Mutations in a helical minibinder directed at ribosomal protein uL10

The starting design was a 69-residue minibinder that laid two helices against a largely helical, hydrophobic surface of large ribosomal subunit protein uL10 from Pseudomonadota. All structures and binding effects described here were computed, not measured.

Target sequence: MSLSIDQKKTVVTEVTQMLSAAQAAVLAEYRGLTVAQITELRTEARNLGVDVRVVKNTLARRCVADSNFECLTDHFTGPLMISSSEDPVAVAKLVSKFAKDNEELKITIGAMNGDLLDISAIQALAKLPGREELLATLVGTMAAPMTKLVQTLNEVPSKFVRTLAAVRDSRPDEQAA

Starting binder sequence: SFEGRTLAMMEQARILHEQNQAMLQRMVDEAEAEGGEDGEERVRALRKQMNTAEIVYRVMMMKLMKFLQ

The two are predicted to dock like this:
């Protein structure tokens, strides 16, 4: 049965409120996921504080209008799932982990603070330490999250860095000052 | 203290981010000077990495700032 006008208004209101509370949202194709897989995804989402919703694209476009997620408007193609959260790292971790273990979930695009997030940005955000890891570091119980933060911020293409450093070190007149 | 450690982590992240962005910008400038189709492809890849690093940095700073509120 198709949704009534009142049911469509309710969906738009609910999803708009969900997105208004979010800092980041990620769109993913979910075709091919079983009920068991979707149930697992929703359980993990609840544990991470991530909202997951399937919405018809025409209604979704209305939900993102006049919001920080308006940049997503042209990316609503095909059957999509919206994952959103106040914590961009939680959303990125959820969708990246689930897509890795379940190839039927295909990350399309994300958005944060009015800007699009491509898949590589989502994967980079997924590598950041979570809230609990950061808290443990700040109260002085673990050192590993600090090391992970430094490594994440220092990620540079090894090929370019090594190649350019080698060329500079081999130049005949180059010396350290 | 908790606040002192949070501020120290934020300062360390800022310094590392600025150093990383400066290094990537120098690589962009060198690739632009070399030019050609290969140089243009390298500039695009480097600018994408700079943008991704900026996003990661801003999110980490936002998360750390929440511990000060």
């Amino acid at each position: 049965m198709s949704l009534s006008i009142d049911q469509k208004k309710t969906v738009v209101t609910e999803v708009t409120q969900m997105l208004s509370a979010a800092q980041a949202a990620v769109l993913a194709e979910y075709r091919g996921l079983t009920v068991a897989q979707i149930t697992e995804l929703r359980t993990e989402a609840r544990n991470l504080g991530v909202d997951v919703r399937v919405v018809k694209n025409t209604l979704a476009r209305r939900c993102v209008a006049d919001s920080n997620f308006e940049c997503l408007t042209d990316h609503f193609t095909g059957p999509l799932m919206i994952s959103s959260s106040e914590d961009p790292v939680a959303v990125a971790k959820l969708v990246s982990k689930f897509a890795k273990d379940n190839e039927e979930l295909k990350i399309t695009i994300g958005a944060m603070n009015g800007d699009l997030l491509d898949i590589s940005a989502i994967q980079a955000l997924a590598k950041l330490p979570g809230r609990e890891e950061l808290l443990a570091t700040l109260v002085g119980t673990m050192a590993a999250p600090m090391t992970k933060l430094v490594q994440t911020l220092n990620e540079v293409p090894s090929k370019f860095v090594r190649t350019l450093a080698a060329v500079r070190d081999s130049r005949p007149d180059e010396q350290a000052a | 203290s908790f606040e002192g450690r949070t501020l120290a982590m934020m300062e360390q992240a800022r310094i590392l981010h600025e150093q990383n962005q400066a290094m990537l910008q120098r690589m962009v400038d060198e690739a632009e000077a070399e030019g050609g189709e290969d140089g243009e492809e390298r500039v695009r890849a480097l600018r994408k990495q700079m943008n991704t690093a900026e996003i990661v940095y801003r999110v980490m700073m936002m998360k750390l700032m929440k511990f000060l509120q």

On binder helix 1, Phe2, Arg5 and Met9 gathered around target Leu138, while Met27 reached target Phe160. On helix 2, Ile55, Val56, Val59, Met60 and Phe67 covered a leucine-rich patch that included target Leu125, Leu128 and Leu134. Binder Lys48 and Lys63 formed salt bridges with target Asp118 and Asp87, respectively. Each trial was built on and compared with the best design so far, termed the reference.

Trial 1. Introducing E30N+K48Y decreased the binder's predicted affinity. Binder Tyr48 exchanged the salt bridge for hydrogen bonds to target Asp118 and Ser120, while position 30 on helix 1 had no lasting contact in either form. The ring may have suited this polar site poorly, but neither mutation was tested alone.

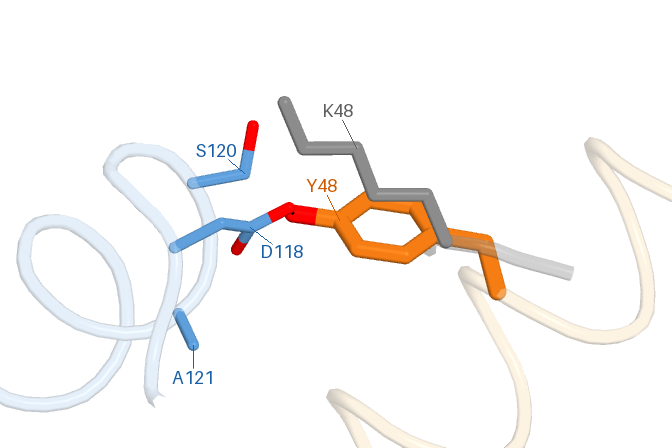
K48Y beside target Asp118 and Ser120, with the old side chain in gray, the new one in orange and target residues in blue. These views use one predicted model apiece and draw its polar contacts as dashes; a bond that most other predictions lack is treated as absent in the text.

Trial 2. Under M9F+L16F+N20F+K48I, modelled binding was worse. Binder Phe16 and Phe20 widened helix 1's coverage of target Leu153 and Phe160. However, Phe9 lost methionine's contacts with target Thr137 and Leu149, and Ile48 only grazed target Asp118. The added aromatic surface apparently did not offset the losses.

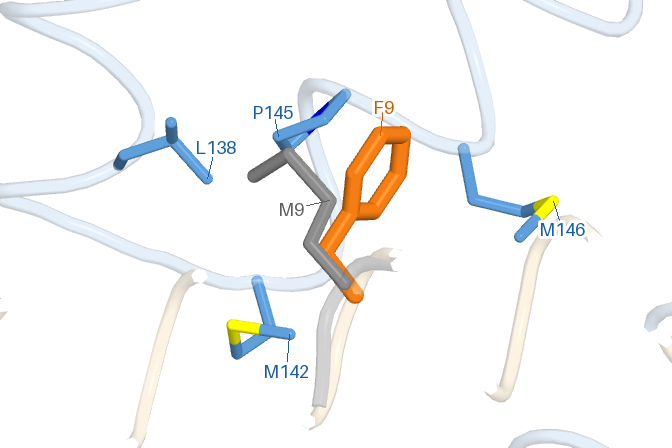
M9F near target Leu138, Pro145 and Met146, with the old binder superimposed on the new pose.

Trial 3. Introducing K63Q raised the computed affinity, and this design became the reference. Binder Lys63 had paired with target Asp87 while lying against target Val89 and Leu134, whereas Gln63 simply hydrogen-bonded to that aspartate. A neutral amide may have been cheaper than a charge to shield from water beside this hydrophobic patch.

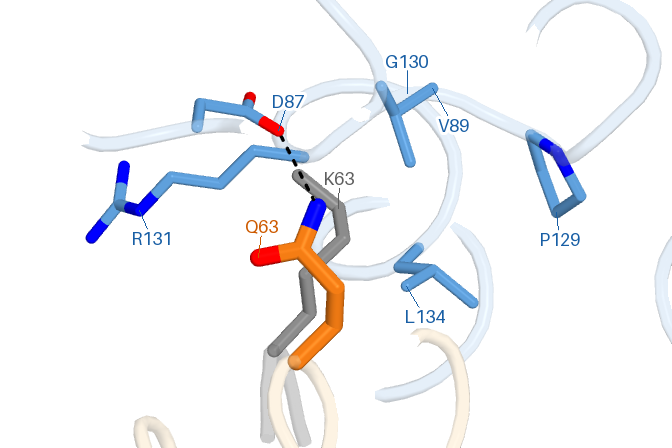
K63Q with target Asp87, Val89 and Leu134.

Trial 4. Incorporating Q49E+T52I+V59A+Q63M made little difference to predicted affinity, and the set was not kept. Binder Ala59 retained only target Met112 among valine's partners, and Glu49 lost target Phe160. Meanwhile, Ile52 settled against target Ser120 and Ala121, and Met63 traded the hydrogen bond for contact with target Val89 and Leu134. Binder Arg58 also gained a salt bridge to target Asp115, so gains and losses along helix 2 may have cancelled.

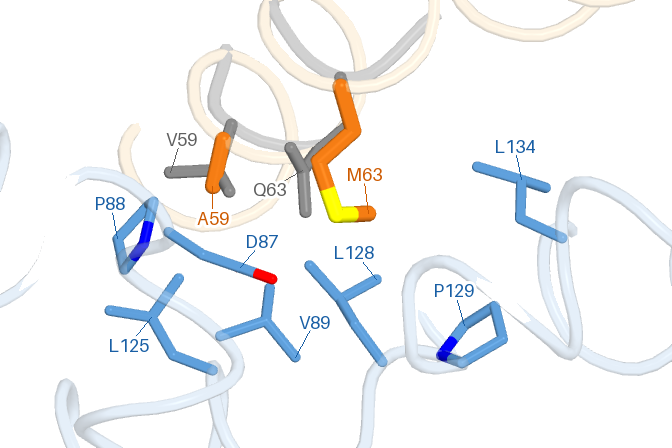
Q63M and V59A among target Pro88, Val89, Leu125, Leu128 and Leu134.

Trial 5. Introducing Q49M decreased the modelled affinity. Binder Met49 rested against target Val156 and Phe160, just as glutamine had, and new contacts appeared elsewhere. The contacts did not explain the decline.

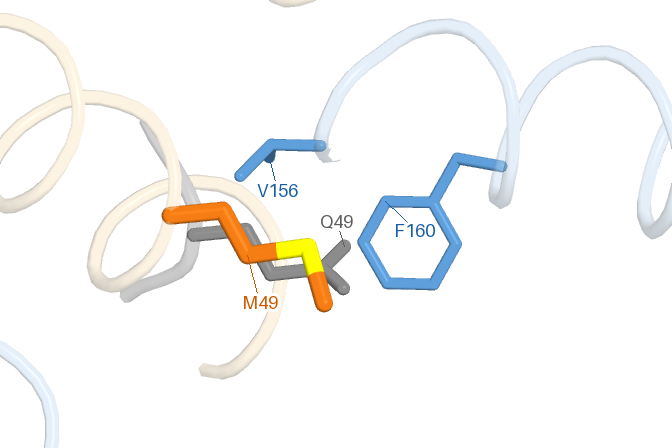
Q49M beside target Val156 and Phe160.

Trial 6. Under R5F, predicted binding was much worse. Binder Arg5 had hydrogen-bonded to the backbone of target Leu138 and Val139. Phe5 touched target Leu138, Thr141 and Met142 but could not donate such bonds, and the binder shifted on the target. Arginine probably anchored helix 1 at the end of a target helix, where backbone carbonyls are typically exposed.

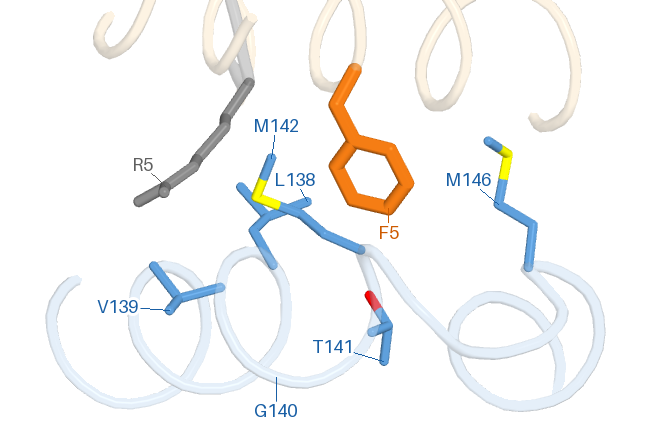
R5F with target Leu138, Val139, Thr141 and Met142.

Trial 7. Introducing A8F+M23L+M27D+K48Y sharply lowered the computed affinity. Binder Met27 had lain against target Phe160 and Leu164, whereas Asp27 engaged neither. Leu23 had less contact than methionine with target Val161, Phe8 only brushed target Met146, and Tyr48 again replaced the salt bridge with hydrogen bonds. A carboxylate facing a nonpolar surface was a plausible cause, although its effect was not isolated.

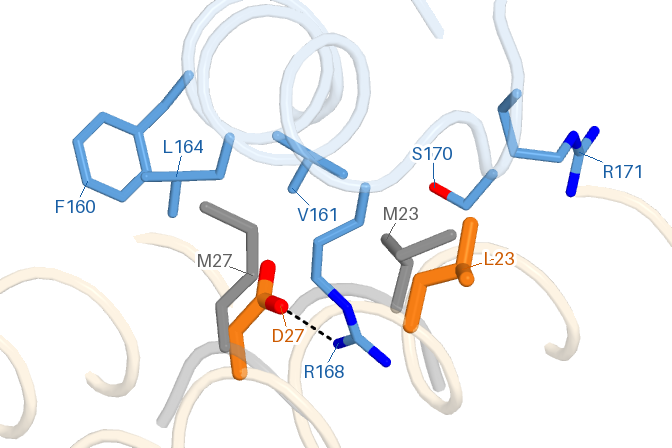
M23L and M27D near target Phe160, Val161 and Leu164.

Trial 8. Incorporating M27F+Q49Y was predicted to reduce affinity greatly. Binder Phe27 met target Val161 instead of Phe160 and Leu164. Tyr49 hydrogen-bonded to the backbone of target Glu155 and reached Pro157, but it too left target Phe160. Withdrawing from that ring on both helices may have outweighed the new bond.

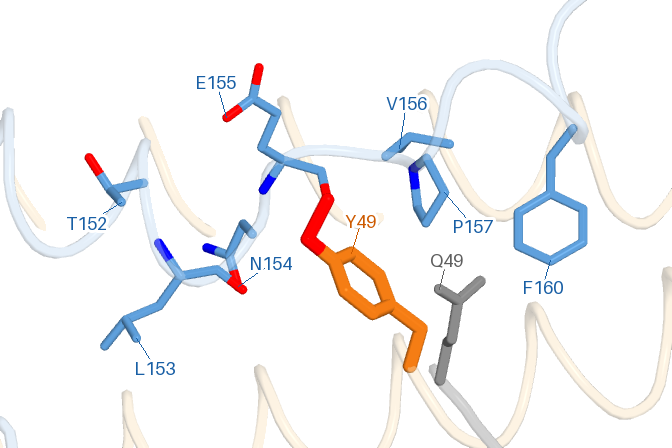
Q49Y with target Glu155, Val156, Pro157 and Phe160.

Trial 9. Introducing L16A+V56Q left predicted affinity essentially unchanged, and the reference stood. Binder Gln56 preserved valine's contacts with target Ala124 and Leu128 and added a hydrogen bond to the Ala124 backbone. On helix 1, the small Ala16 touched target Leu153, where leucine had touched target Val150. The new bond may have balanced a loss of nonpolar surface.

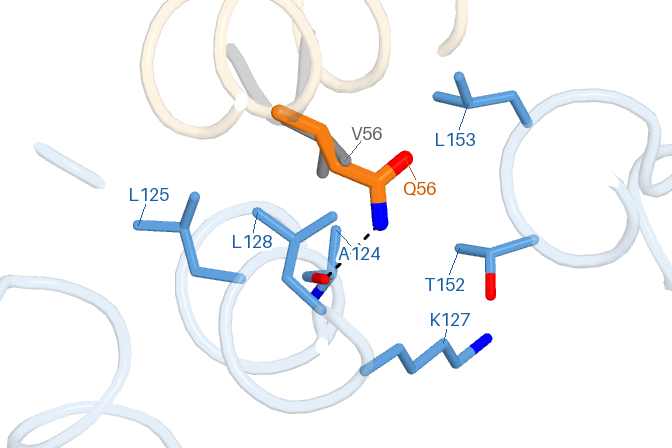
V56Q beside target Ala124, Leu128 and Leu153.

Trial 10. Under L46M+T52L, computed binding was worse. Binder Leu46 on helix 2 had contacted target Phe160, whereas Met46 found no consistent partner. Leu52 lay against target Ala121 and Ala124, which threonine had only skimmed. Either the lost contact or the extra length at position 52 could have been responsible.

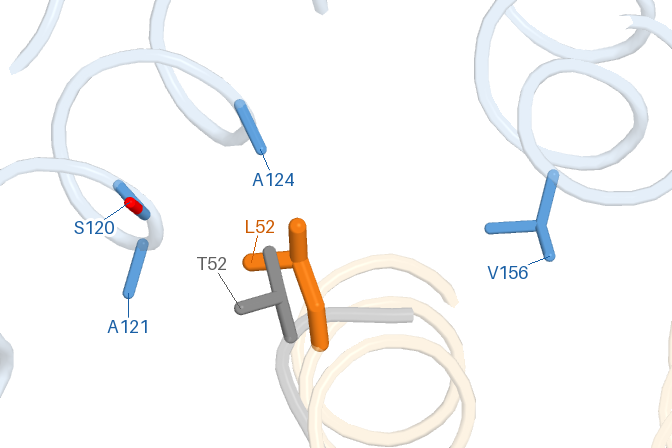
T52L near target Ser120, Ala121 and Ala124.

Trial 11. Introducing R42K+M60L raised the predicted affinity, and both mutations were carried forward. Binder position 42 on helix 2 had no persistent contact in either design, and Leu60 kept methionine's partners, target Leu128 and Leu149. Binder Met9 gained target Leu134, and binder Thr52 gained target Ala121. The less flexible leucine may have fitted this hydrophobic site better, but the contacts offered no clear explanation.

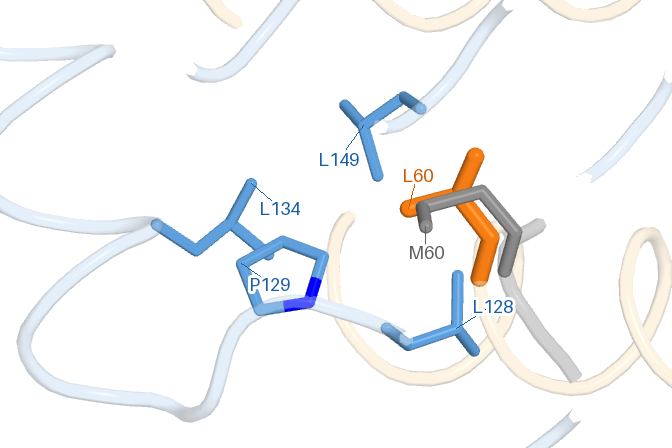
M60L among target Leu128, Leu134 and Leu149.

Trial 12. Incorporating M9Y scarcely altered the modelled affinity, and it was not adopted. Binder Tyr9 kept target Leu138 and Met146 and hydrogen-bonded to the backbone of target Pro145, but gave up target Leu134 and Leu149. The exchange appeared roughly even.

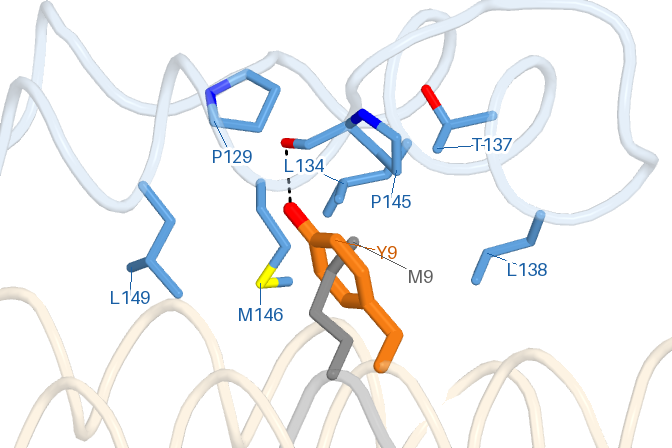
M9Y with target Leu134, Leu138, Pro145, Met146 and Leu149.

Trial 13. Introducing T52Q greatly decreased the predicted affinity. Binder Thr52 had touched target Ala121 alone, while Gln52 also reached target Ala124 and hydrogen-bonded to target Ser120. Elsewhere, binder Met9 lost target Leu134. These changes did not account for so large a decline, though a long side chain may have crowded the facing helices.

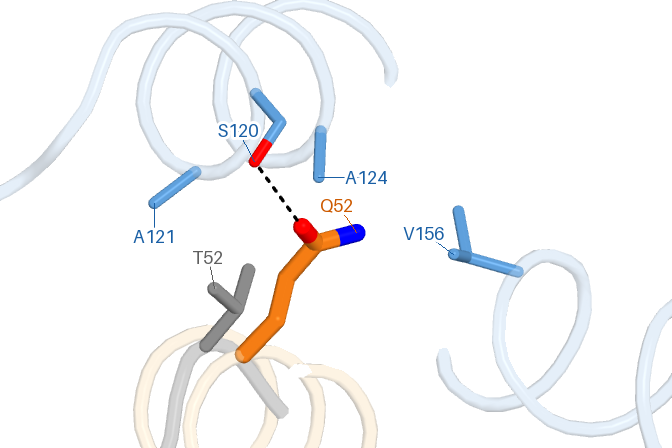
T52Q beside target Ser120, Ala121 and Ala124.

Trial 14. Under T6V+L16A+K48H+V56Q, modelled binding was better, and this design became the reference. Binder Gln56 again bonded to the backbone of target Ala124 and now joined Ala16 against target Leu153. His48 replaced the salt bridge to target Asp118 with a hydrogen bond, and Val6 on helix 1 kept threonine's contact with target Leu138. Binder Met23 and Met27 gained target Leu164 and Thr163, respectively. Because L16A+V56Q had been neutral in trial 9, the gain presumably involved T6V, K48H or the changed background.

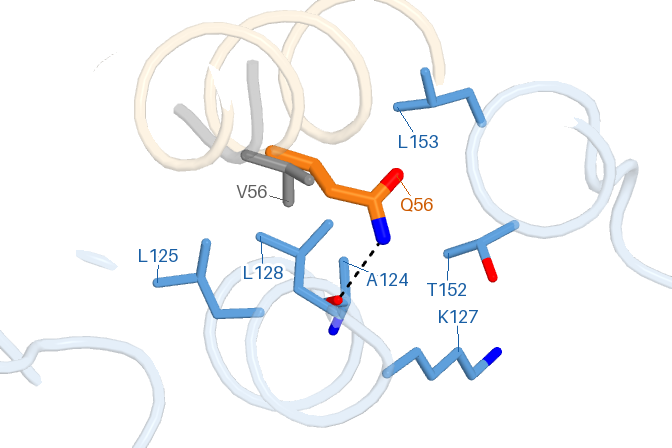
V56Q with target Ala124, Lys127, Leu128 and Leu153.

Trial 15. Introducing Q56E steeply lowered the computed affinity. Binder Glu56 still touched target Ala124 but lost the backbone hydrogen bond, along with target Leu128 and Leu153. Glutamate resembles glutamine in shape but is charged and lacks the amide donor, so the site probably disfavored a partly buried, unpaired charge.

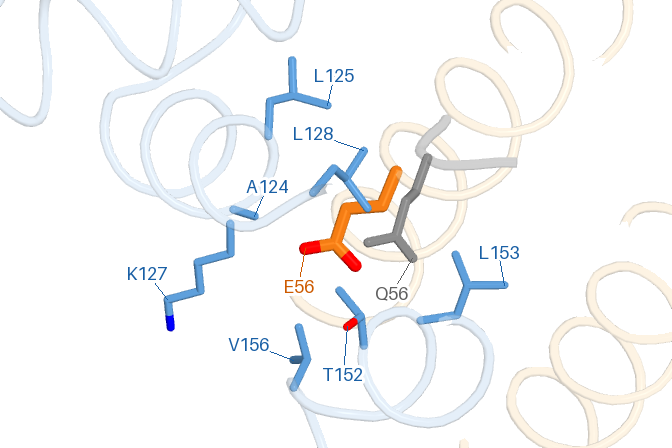
Q56E near target Ala124, Leu128 and Leu153.

Trial 16. Incorporating Q63F was predicted to reduce affinity. In this reference, binder Gln63 lay against target Leu134. Phe63 added target Asp87, Val89 and Arg131, but binder Leu60 lost target Leu128 and binder Ala16 lost target Leu153. A rigid ring among charged neighbors may have disturbed the fit of the hydrophobic center.

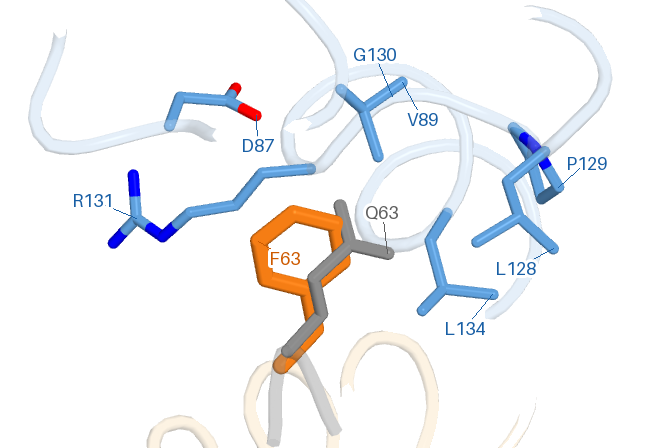
Q63F among target Asp87, Val89, Arg131 and Leu134.

The best design came from trial 14 and carried T6V+L16A+R42K+K48H+V56Q+M60L+K63Q. Its predicted binding was far better than that of the starting design, and its interface was modelled with confidence.

Final binder sequence: SFEGRVLAMMEQARIAHEQNQAMLQRMVDEAEAEGGEDGEEKVRALRHQMNTAEIQYRVLMMQLMKFLQ

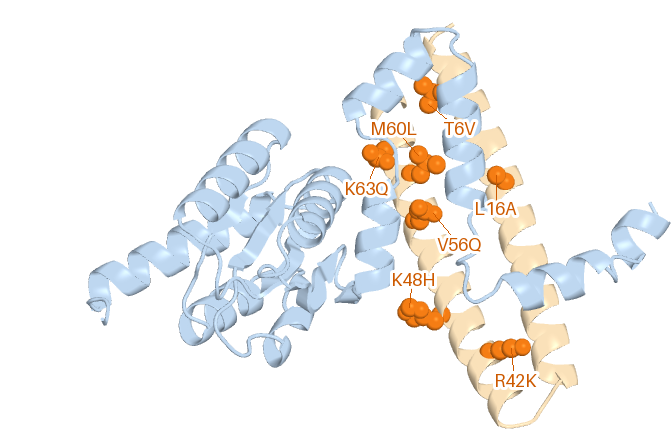
The whole final complex, with the target in pale blue, the binder in pale orange and side chains that differ from the start as orange spheres.

Overall, the predictions favored a hydrophobic binder face supported by hydrogen bonds to the target backbone. Binder Phe2, Val6, Met9 and Phe67 surrounded target Leu138, while binder Val59 and Leu60 covered target Leu128. Binder Met27, Leu46 and Gln49 met target Phe160, and no replacement at these three positions helped. The clearest polar preferences were for donors: arginine at binder position 5 for the backbone of target Leu138 to Gly140, and glutamine over glutamate at position 56 for that of target Ala124.

Elsewhere on the binder, the predictions favored neutral glutamine at 63 and compact threonine at 52, and accepted alanine at 16 and histidine at 48, so neither original salt bridge appeared essential. They disfavored phenylalanine at 5 or 63, methionine at 49, glutamine at 52 and a negative charge at 56. Aspartate or phenylalanine at 27 and tyrosine at 48 or 49 were also suspect, although tested only in combinations. Enlarging a side chain to touch more of the target was an unreliable route to higher predicted affinity.